# Shaping a minibinder against a folate pathway enzyme

The target is 2-amino-4-hydroxy-6-hydroxymethyldihydropteridine pyrophosphokinase from Pseudomonadota, an enzyme of folate synthesis. All structures and outcomes here are computational predictions, plausible but not measured in any experiment.

Target sequence: MYPINYYIALGTNIGNYKNNFSRAVFELKKIGIIVKQANIYQSKPYGFLKQNYFYNSMVQVRSLILPMRFMKELQLIEKKLQKNKKIKNGPRKIDLDIIFCDQKIINKKNLCIPHPGVSKRDFVLLPLKDIAPFFRHPANKKTIKHQLSDLKEYYVIKKLSYCNFV

Starting binder, 78 residues: MSKEEIEKILQEVIKAYKENDKAKMRALFREAFSKLSKKESKEFIREFRKQLSKKVKTLKESVMAVKIFFILEQVKKE

Backbone model:
Amino acid sequence: MYPINYYIALGTNIGNYKNNFSRAVFELKKIGIIVKQANIYQSKPYGFLKQNYFYNSMVQVRSLILPMRFMKELQLIEKKLQKNKKIKNGPRKIDLDIIFCDQKIINKKNLCIPHPGVSKRDFVLLPLKDIAPFFRHPANKKTIKHQLSDLKEYYVIKKLSYCNFV
Amino acid sequence: MSKEEIEKILQEVIKAYKENDKAKMRALFREAFSKLSKKESKEFIREFRKQLSKKVKTLKESVMAVKIFFILEQVKKE
Repeated sequence: MYPINYYIALGTNIGNYKNNFSRAVFELKKIGIIVKQANIYQSKPYGFLKQNYFYNSMVQVRSLILPMRFMKELQLIEKKLQKNKKIKNGPRKIDLDIIFCDQKIINKKNLCIPHPGVSKRDFVLLPLKDIAPFFRHPANKKTIKHQLSDLKEYYVIKKLSYCNFV
Repeated sequence: MSKEEIEKILQEVIKAYKENDKAKMRALFREAFSKLSKKESKEFIREFRKQLSKKVKTLKESVMAVKIFFILEQVKKE
């Protein structure tokens, strides 16, 4: 039995981003250990424009929990941290996405790893570069620099000053 | 090193973990490695991981095991 490295993207567009990320990490520590933390990046919303900026980061989580259950645990954390919000379809207090699970490729109805959007999103690739600069995408074999160079759209507008939320 | 000796070390490491004593956990691993060749150290790590994995039944225990494995890896690199 060997621990799995999960690369978990964090996103928030409401409230205090440092508090939101810290609360998410507190819950993640119940299902694994935090190996590395990325910088925080401020970006415009992906897709349709929203009123609020997005704040994005990433953590490397080492865990013995297998991917399907790990995804369910992330969903429970998201639900827990959204509990006090009565607005359906409103801004999300915390998004937690599995981007990579070591070099695994998983294509199931409810779980796609690598995350299908990773190579198109600077707000995922830039935090990933902070914590795993030599990581290669397991399917397309591209480096992070190569994936960044292929981008057609850019959403990140600012890399924030160092902020420890782990 | 016998499986029984490894089990004893595992119990002491778990006790140190519960006491939040990382220095004692490291000391236990350093003492074990000091008695072993490189080949014997690989066998120790394999058997220790096997025995610890058998004890993991809850999420809390899985987090404990990951932390213990992490410290084991750090000491091995020394």

The binder lays its fourth helix across a mostly nonpolar patch formed by the target's N-terminus, K30 to I33 and R62 to I65. Along that helix, L59, S62, V63, V66, K67, F69 and F70 touch the target, and E73 forms a salt bridge with target R62. From helix 3, R49 and S53 reach target Y2 and M1.

Each step makes substitutions in the best design so far, called the reference, and is compared with it.

## Helix 4 and the target's N-terminus

Step 1 tries S62L/F70T, and the modelled interface deteriorates sharply. In the reference, binder S62 rests against target L64, while F70 covers target I33 and R62. The variant has no reliable pose, so its contacts cannot be read, and neither substitution can be blamed individually.

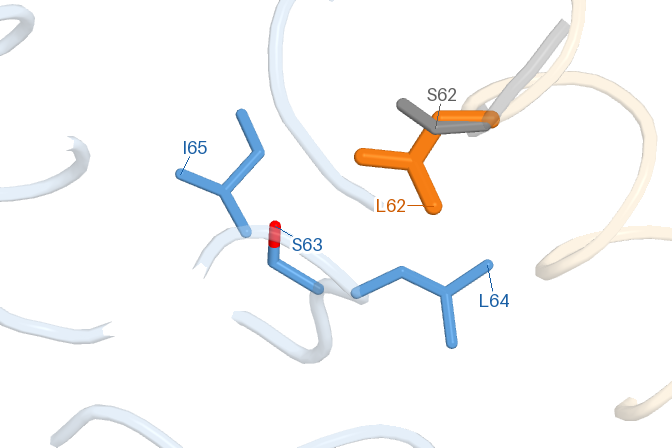
S62L laid onto the reference pose, with the old side chain gray, the new one orange, and target S63, L64 and I65 blue. These views use one predicted model apiece and draw its polar contacts as dashes; some don't hold up in repeat predictions, and the text doesn't count them.

With F69L/Q74E in step 2, predicted affinity increases. F69 touched target P3 and L64, whereas the smaller leucine meets M1 and P3. Binder L52 and V56 also gain contact with target M1, and R49 hydrogen-bonds to its backbone. Leucine may leave room for the N-terminus to settle in, although E74, which like Q74 makes no lasting contact, could also contribute. Both substitutions enter the reference.

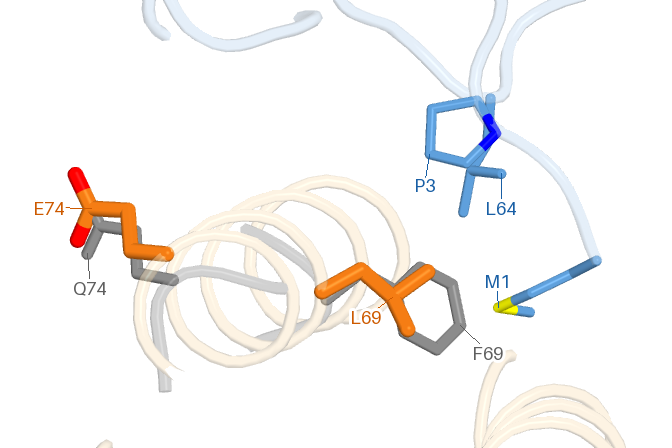
F69L/Q74E, shown with target M1, P3 and L64.

Step 3, R49S/V56I, is predicted to destabilize the complex. Serine loses both the arginine's hydrogen bond to target M1 and its packing against Y2. I56 gives up M1 and only grazes target L64, while binder L69 loses M1 and S62 loses L64. The pair seems to loosen the hold on the N-terminus, and the reference stays.

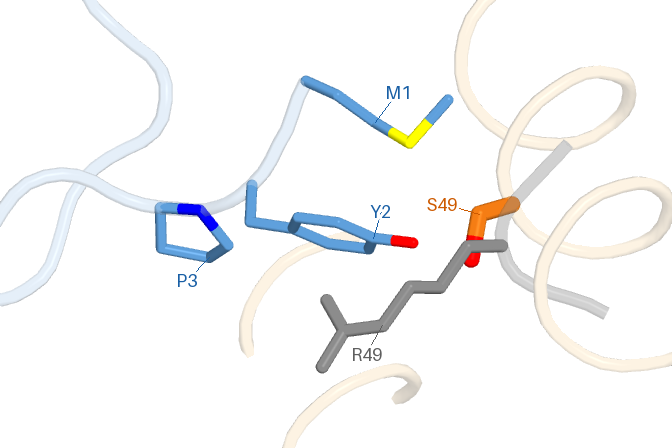
R49S beside target M1, Y2 and P3.

## The surface around target I33 and L64

K67L, in step 4, is predicted to be helpful. Lysine and leucine both lie against target I33, but leucine offers it a fully nonpolar partner with no charge to keep solvated, which probably explains the gain. Binder V63 also picks up target G32. L67 is carried forward.

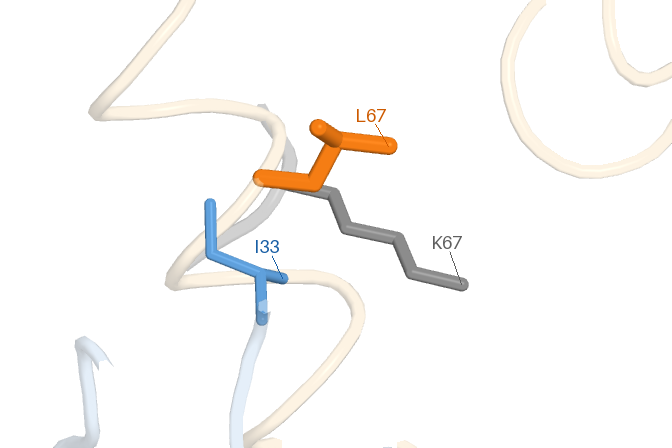
K67L next to target I33.

Step 5 introduces V66A, and predicted affinity decreases. The valine sits in the middle of the site, among target P3, I33, R62, S63 and L64. Alanine merely brushes I33, R62 and L64, so removing two methyl groups likely leaves a gap. Valine stays.

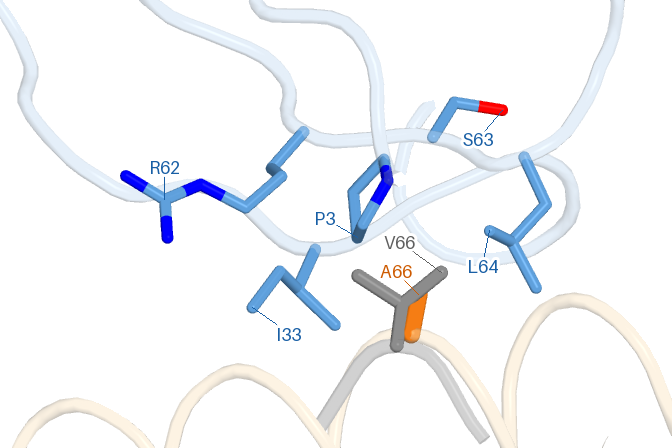
V66A amid target P3, I33, R62, S63 and L64.

The combination S53M/V66A in step 6 is inferior by the score. M53 keeps the serine's contact with target M1 and adds L64, but A66 again makes only faint contact, and binder L52, V56 and L69 all lose M1. The methionine's extra reach does not make up for the alanine.

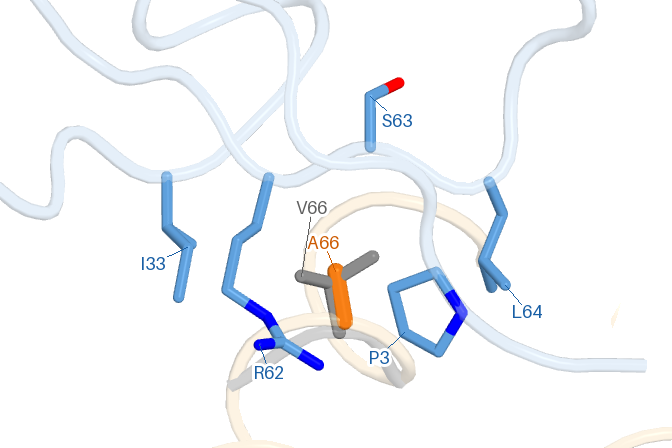
V66A with target P3, I33, R62, S63 and L64 around it.

Step 7, A65F, is predicted to be harmless, though no better. Alanine touched target M1, and the ring reaches both M1 and L64. Meanwhile binder L52 and L69 lose M1, so new packing appears simply to replace old. The reference keeps alanine.

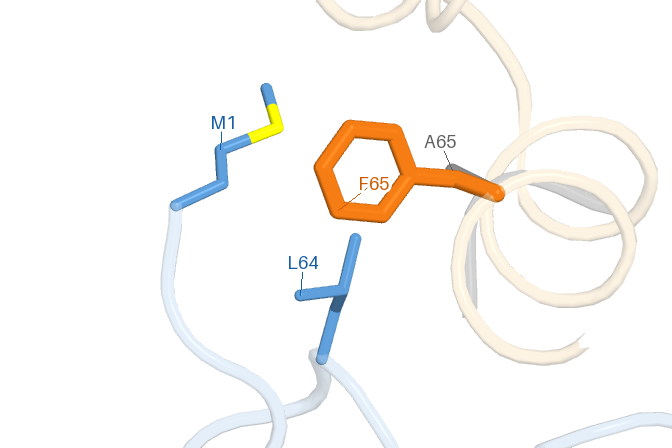
A65F alongside target M1 and L64.

The modelled interface deteriorates with L59K/S62L in step 8. L59 nestled against target I31 and I65, and lysine exchanges these for a salt bridge with the target's E73. L62 touches target L64 just as serine did, and binder V66 loses target P3. An exposed salt bridge may be poor payment for nonpolar packing, but L62 could share the blame.

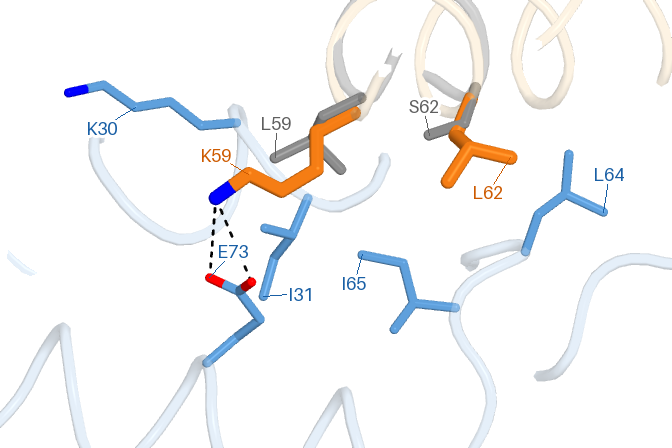
L59K/S62L near target K30, I31, L64, I65 and E73.

In step 9, V66A/F70T leaves predicted affinity about where it was. A66 only skims the valine's partners, and binder L52 loses target M1. T70, however, keeps the phenylalanine's contacts with target I33 and R62 and adds a hydrogen bond to R62. Since V66A alone was predicted to be harmful in this same reference, the threonine seems to compensate, perhaps through that bond. The pair is not adopted.

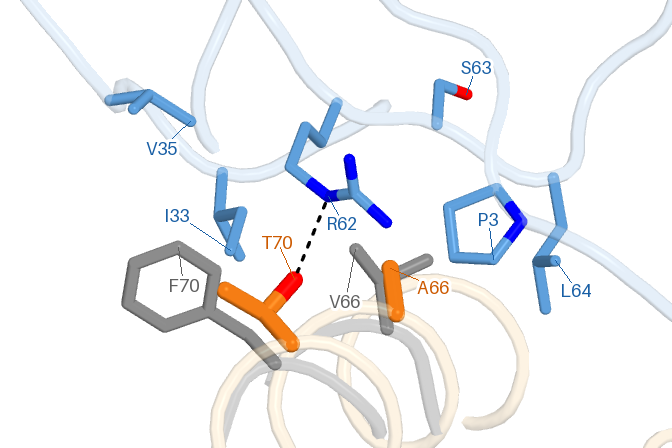
V66A/F70T facing target P3, I33, V35, R62, S63 and L64.

## Positions away from the contact face

Step 10, A27S/K76L, is superior by the score. Position 27 lies in helix 2 and position 76 near the end of helix 4, and neither touches the target consistently before or after. The contacts do not explain the gain, and it cannot be assigned to one substitution. Both join the reference.

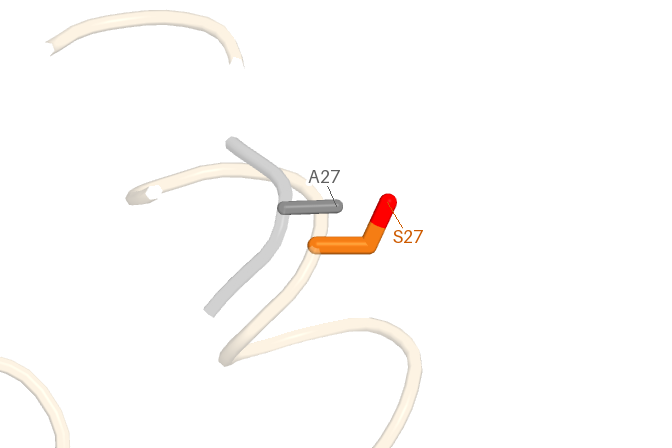
A27S, with no target residue close enough to be drawn.

## Along the face of helix 4

L59K/V66A, in step 11, is predicted to be harmful. K59 again leaves target I31 and I65 for the target's E73, and A66 retains only light contact with target I33, R62 and L64. Binder V63 gains target K30, while A65 loses M1. Thinning two nonpolar contacts at once is the likely cost.

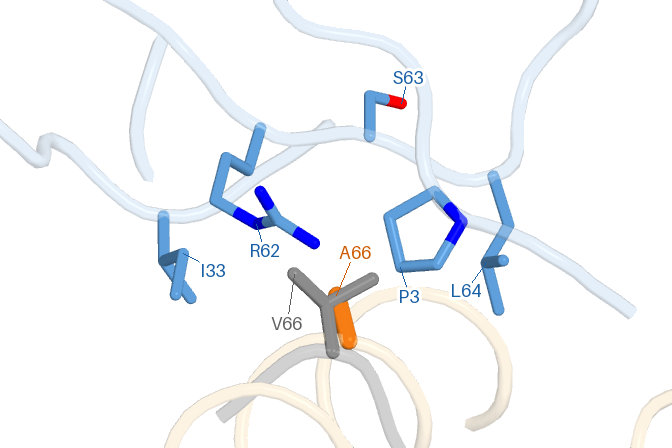
V66A and the neighboring target residues P3, I33, R62, S63 and L64.

Step 12 brings L59F/V66R, and predicted affinity decreases steeply. The model cannot place this variant with confidence. A long, charged arginine plausibly fits badly in the valine's enclosed spot, and a ring may not fit where L59 met target I31 and I65, but the two effects cannot be separated.

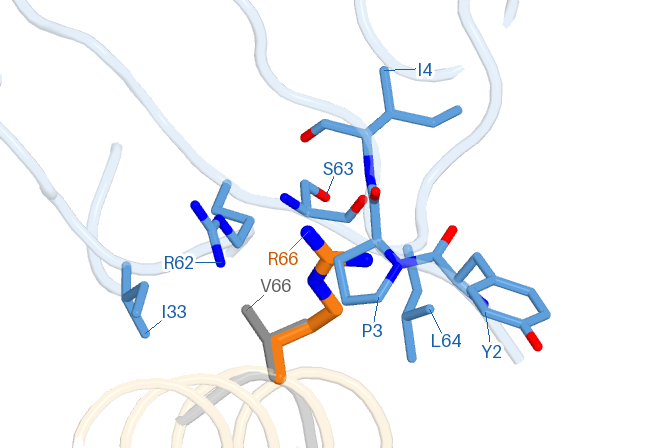
V66R superimposed on the reference pose among target Y2, P3, I4, I33, R62, S63 and L64.

L59F/E73K in step 13 is predicted to destabilize the complex severely, again with no dependable pose. Binder E73 paired with target R62, so lysine would put like charges together. Yet this step shares L59F with the previous one, and the ring near target I31 and I65 is also a suspect.

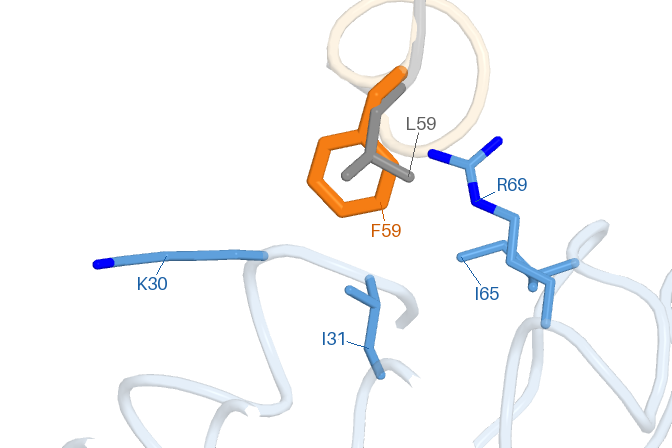
L59F placed on the reference pose by target K30, I31, I65 and R69.

Step 14, I45A/F70T, is essentially level by the score. Position 45 in helix 3 has no stable target contact as either residue. F70 lay against target I33, V35 and R62, while T70 keeps I33 and hydrogen-bonds to R62. Binder A65 loses target M1. The polar bond may roughly balance the lost packing, and the reference is unchanged.

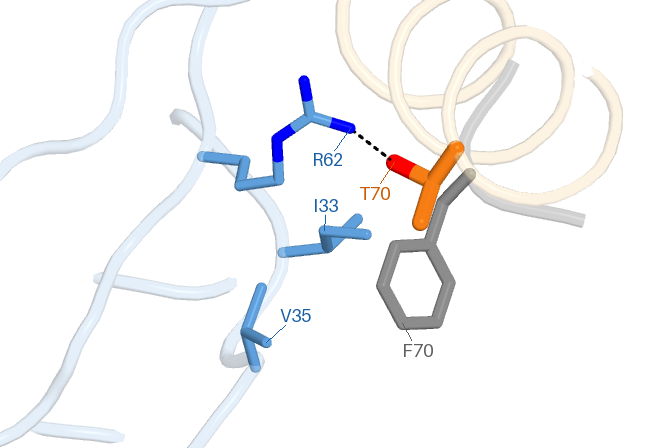
F70T opposite target I33, V35 and R62.

With A65F/V66Y in step 15, the modelled interface deteriorates drastically, and no trustworthy pose remains. A65 touched target M1, and V66 filled the center of the site. Because A65F was tolerated in an earlier reference, suspicion falls on an oversized tyrosine, or on two adjacent rings crowding each other.

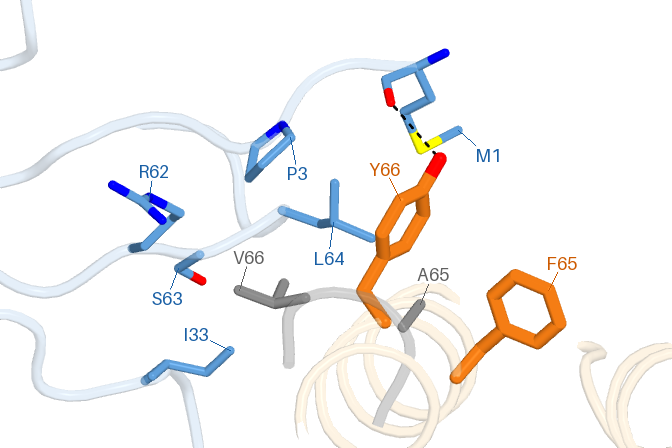
A65F/V66Y with target M1, P3, I33, R62, S63 and L64.

## Near target M1 and P3

Step 16, Q11D/S53M, is predicted to be about neutral. Position 11 in helix 1 makes no persistent target contact either way. M53 trades the serine's contact with target M1 for L64, and binder L52, V56 and A65 lose M1 too. Some of the packing around M1 thus seems exchangeable. Neither substitution is kept.

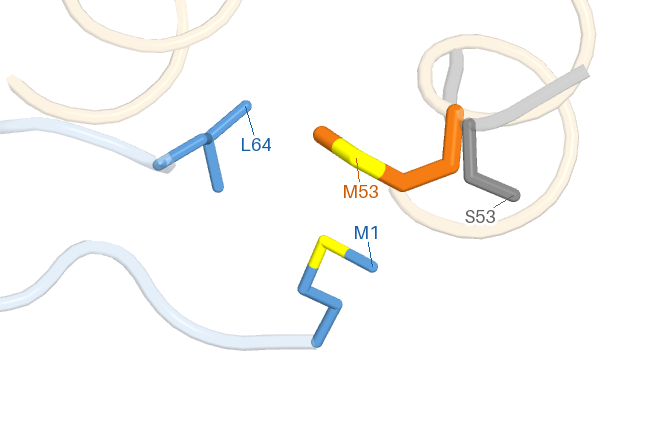
S53M close to target M1 and L64.

A65R, in step 17, is predicted to be very harmful. The alanine sat against target M1, and with arginine the model finds no convincing arrangement. Size alone is an unlikely cause, since phenylalanine was tolerated here earlier. More probably, a positive charge is unwelcome beside nonpolar target M1 and L64.

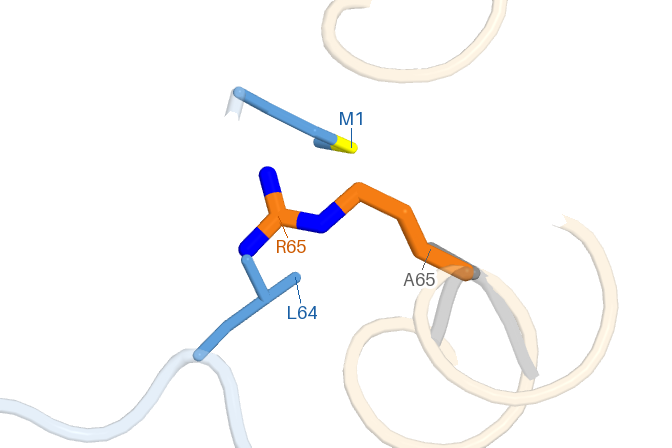
A65R overlaid on the reference pose with target M1 and L64.

Step 18 makes the substitution V66I, and predicted affinity decreases greatly. Isoleucine touches the same target residues as valine: P3, I33, R62, S63 and L64. However, binder V63 loses target G32 and L67 loses I33. The added carbon may prop the helix away from the surface, though these modest contact changes hardly account for so large a drop.

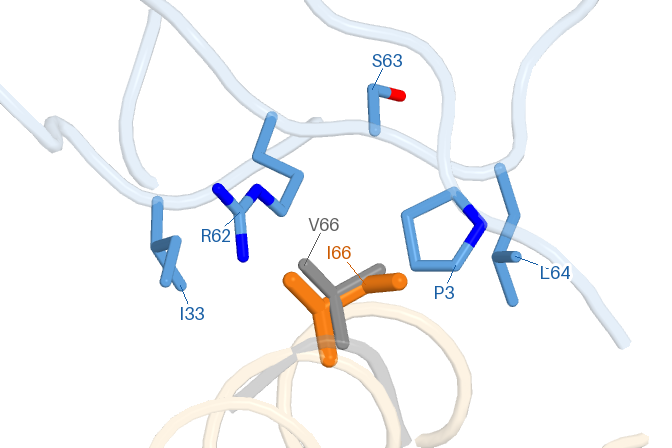
V66I surrounded by target P3, I33, R62, S63 and L64.

## What the target wants

The best design is the one from step 10, carrying A27S/K67L/F69L/Q74E/K76L. It is far superior to the start by the score, and its interface is modelled with confidence.

Final binder: MSKEEIEKILQEVIKAYKENDKAKMRSLFREAFSKLSKKESKEFIREFRKQLSKKVKTLKESVMAVLILFILEEVLKE

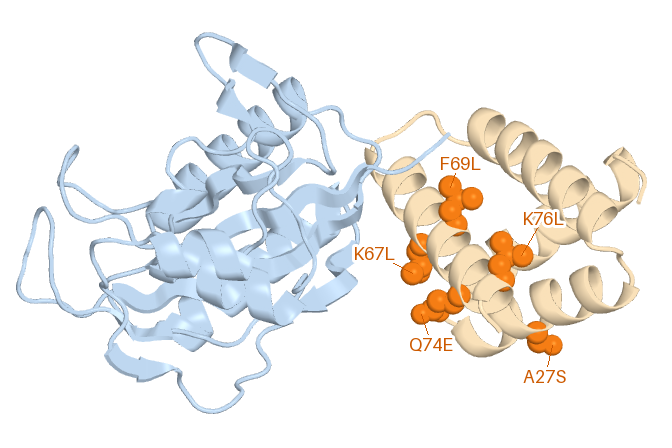
The whole final complex, with the target pale blue, the binder pale orange and the side chains that differ from the start as orange spheres.

The predictions favor a closely fitted, mainly nonpolar face on helix 4, centered on valine at binder position 66. Isoleucine there is strongly disfavored, as are the pairs containing tyrosine or arginine, and alanine holds level only alongside T70. Leucine is preferred to lysine at 67, against target I33. Leucine also suits 59, between target I31 and I65, although lysine and phenylalanine were tried there only in pairs.

At the target's N-terminus, the predictions favor binder L69, which arrived with E74, and retaining R49 and V56. Position 65 accepts alanine or phenylalanine, but not arginine. Facing target R62, position 70 can offer either a ring or a hydrogen-bonding threonine, and the binder's E73 supplies a complementary charge that seems worth keeping. The main things to avoid are extra bulk at the center and positive charges aimed into the nonpolar patch.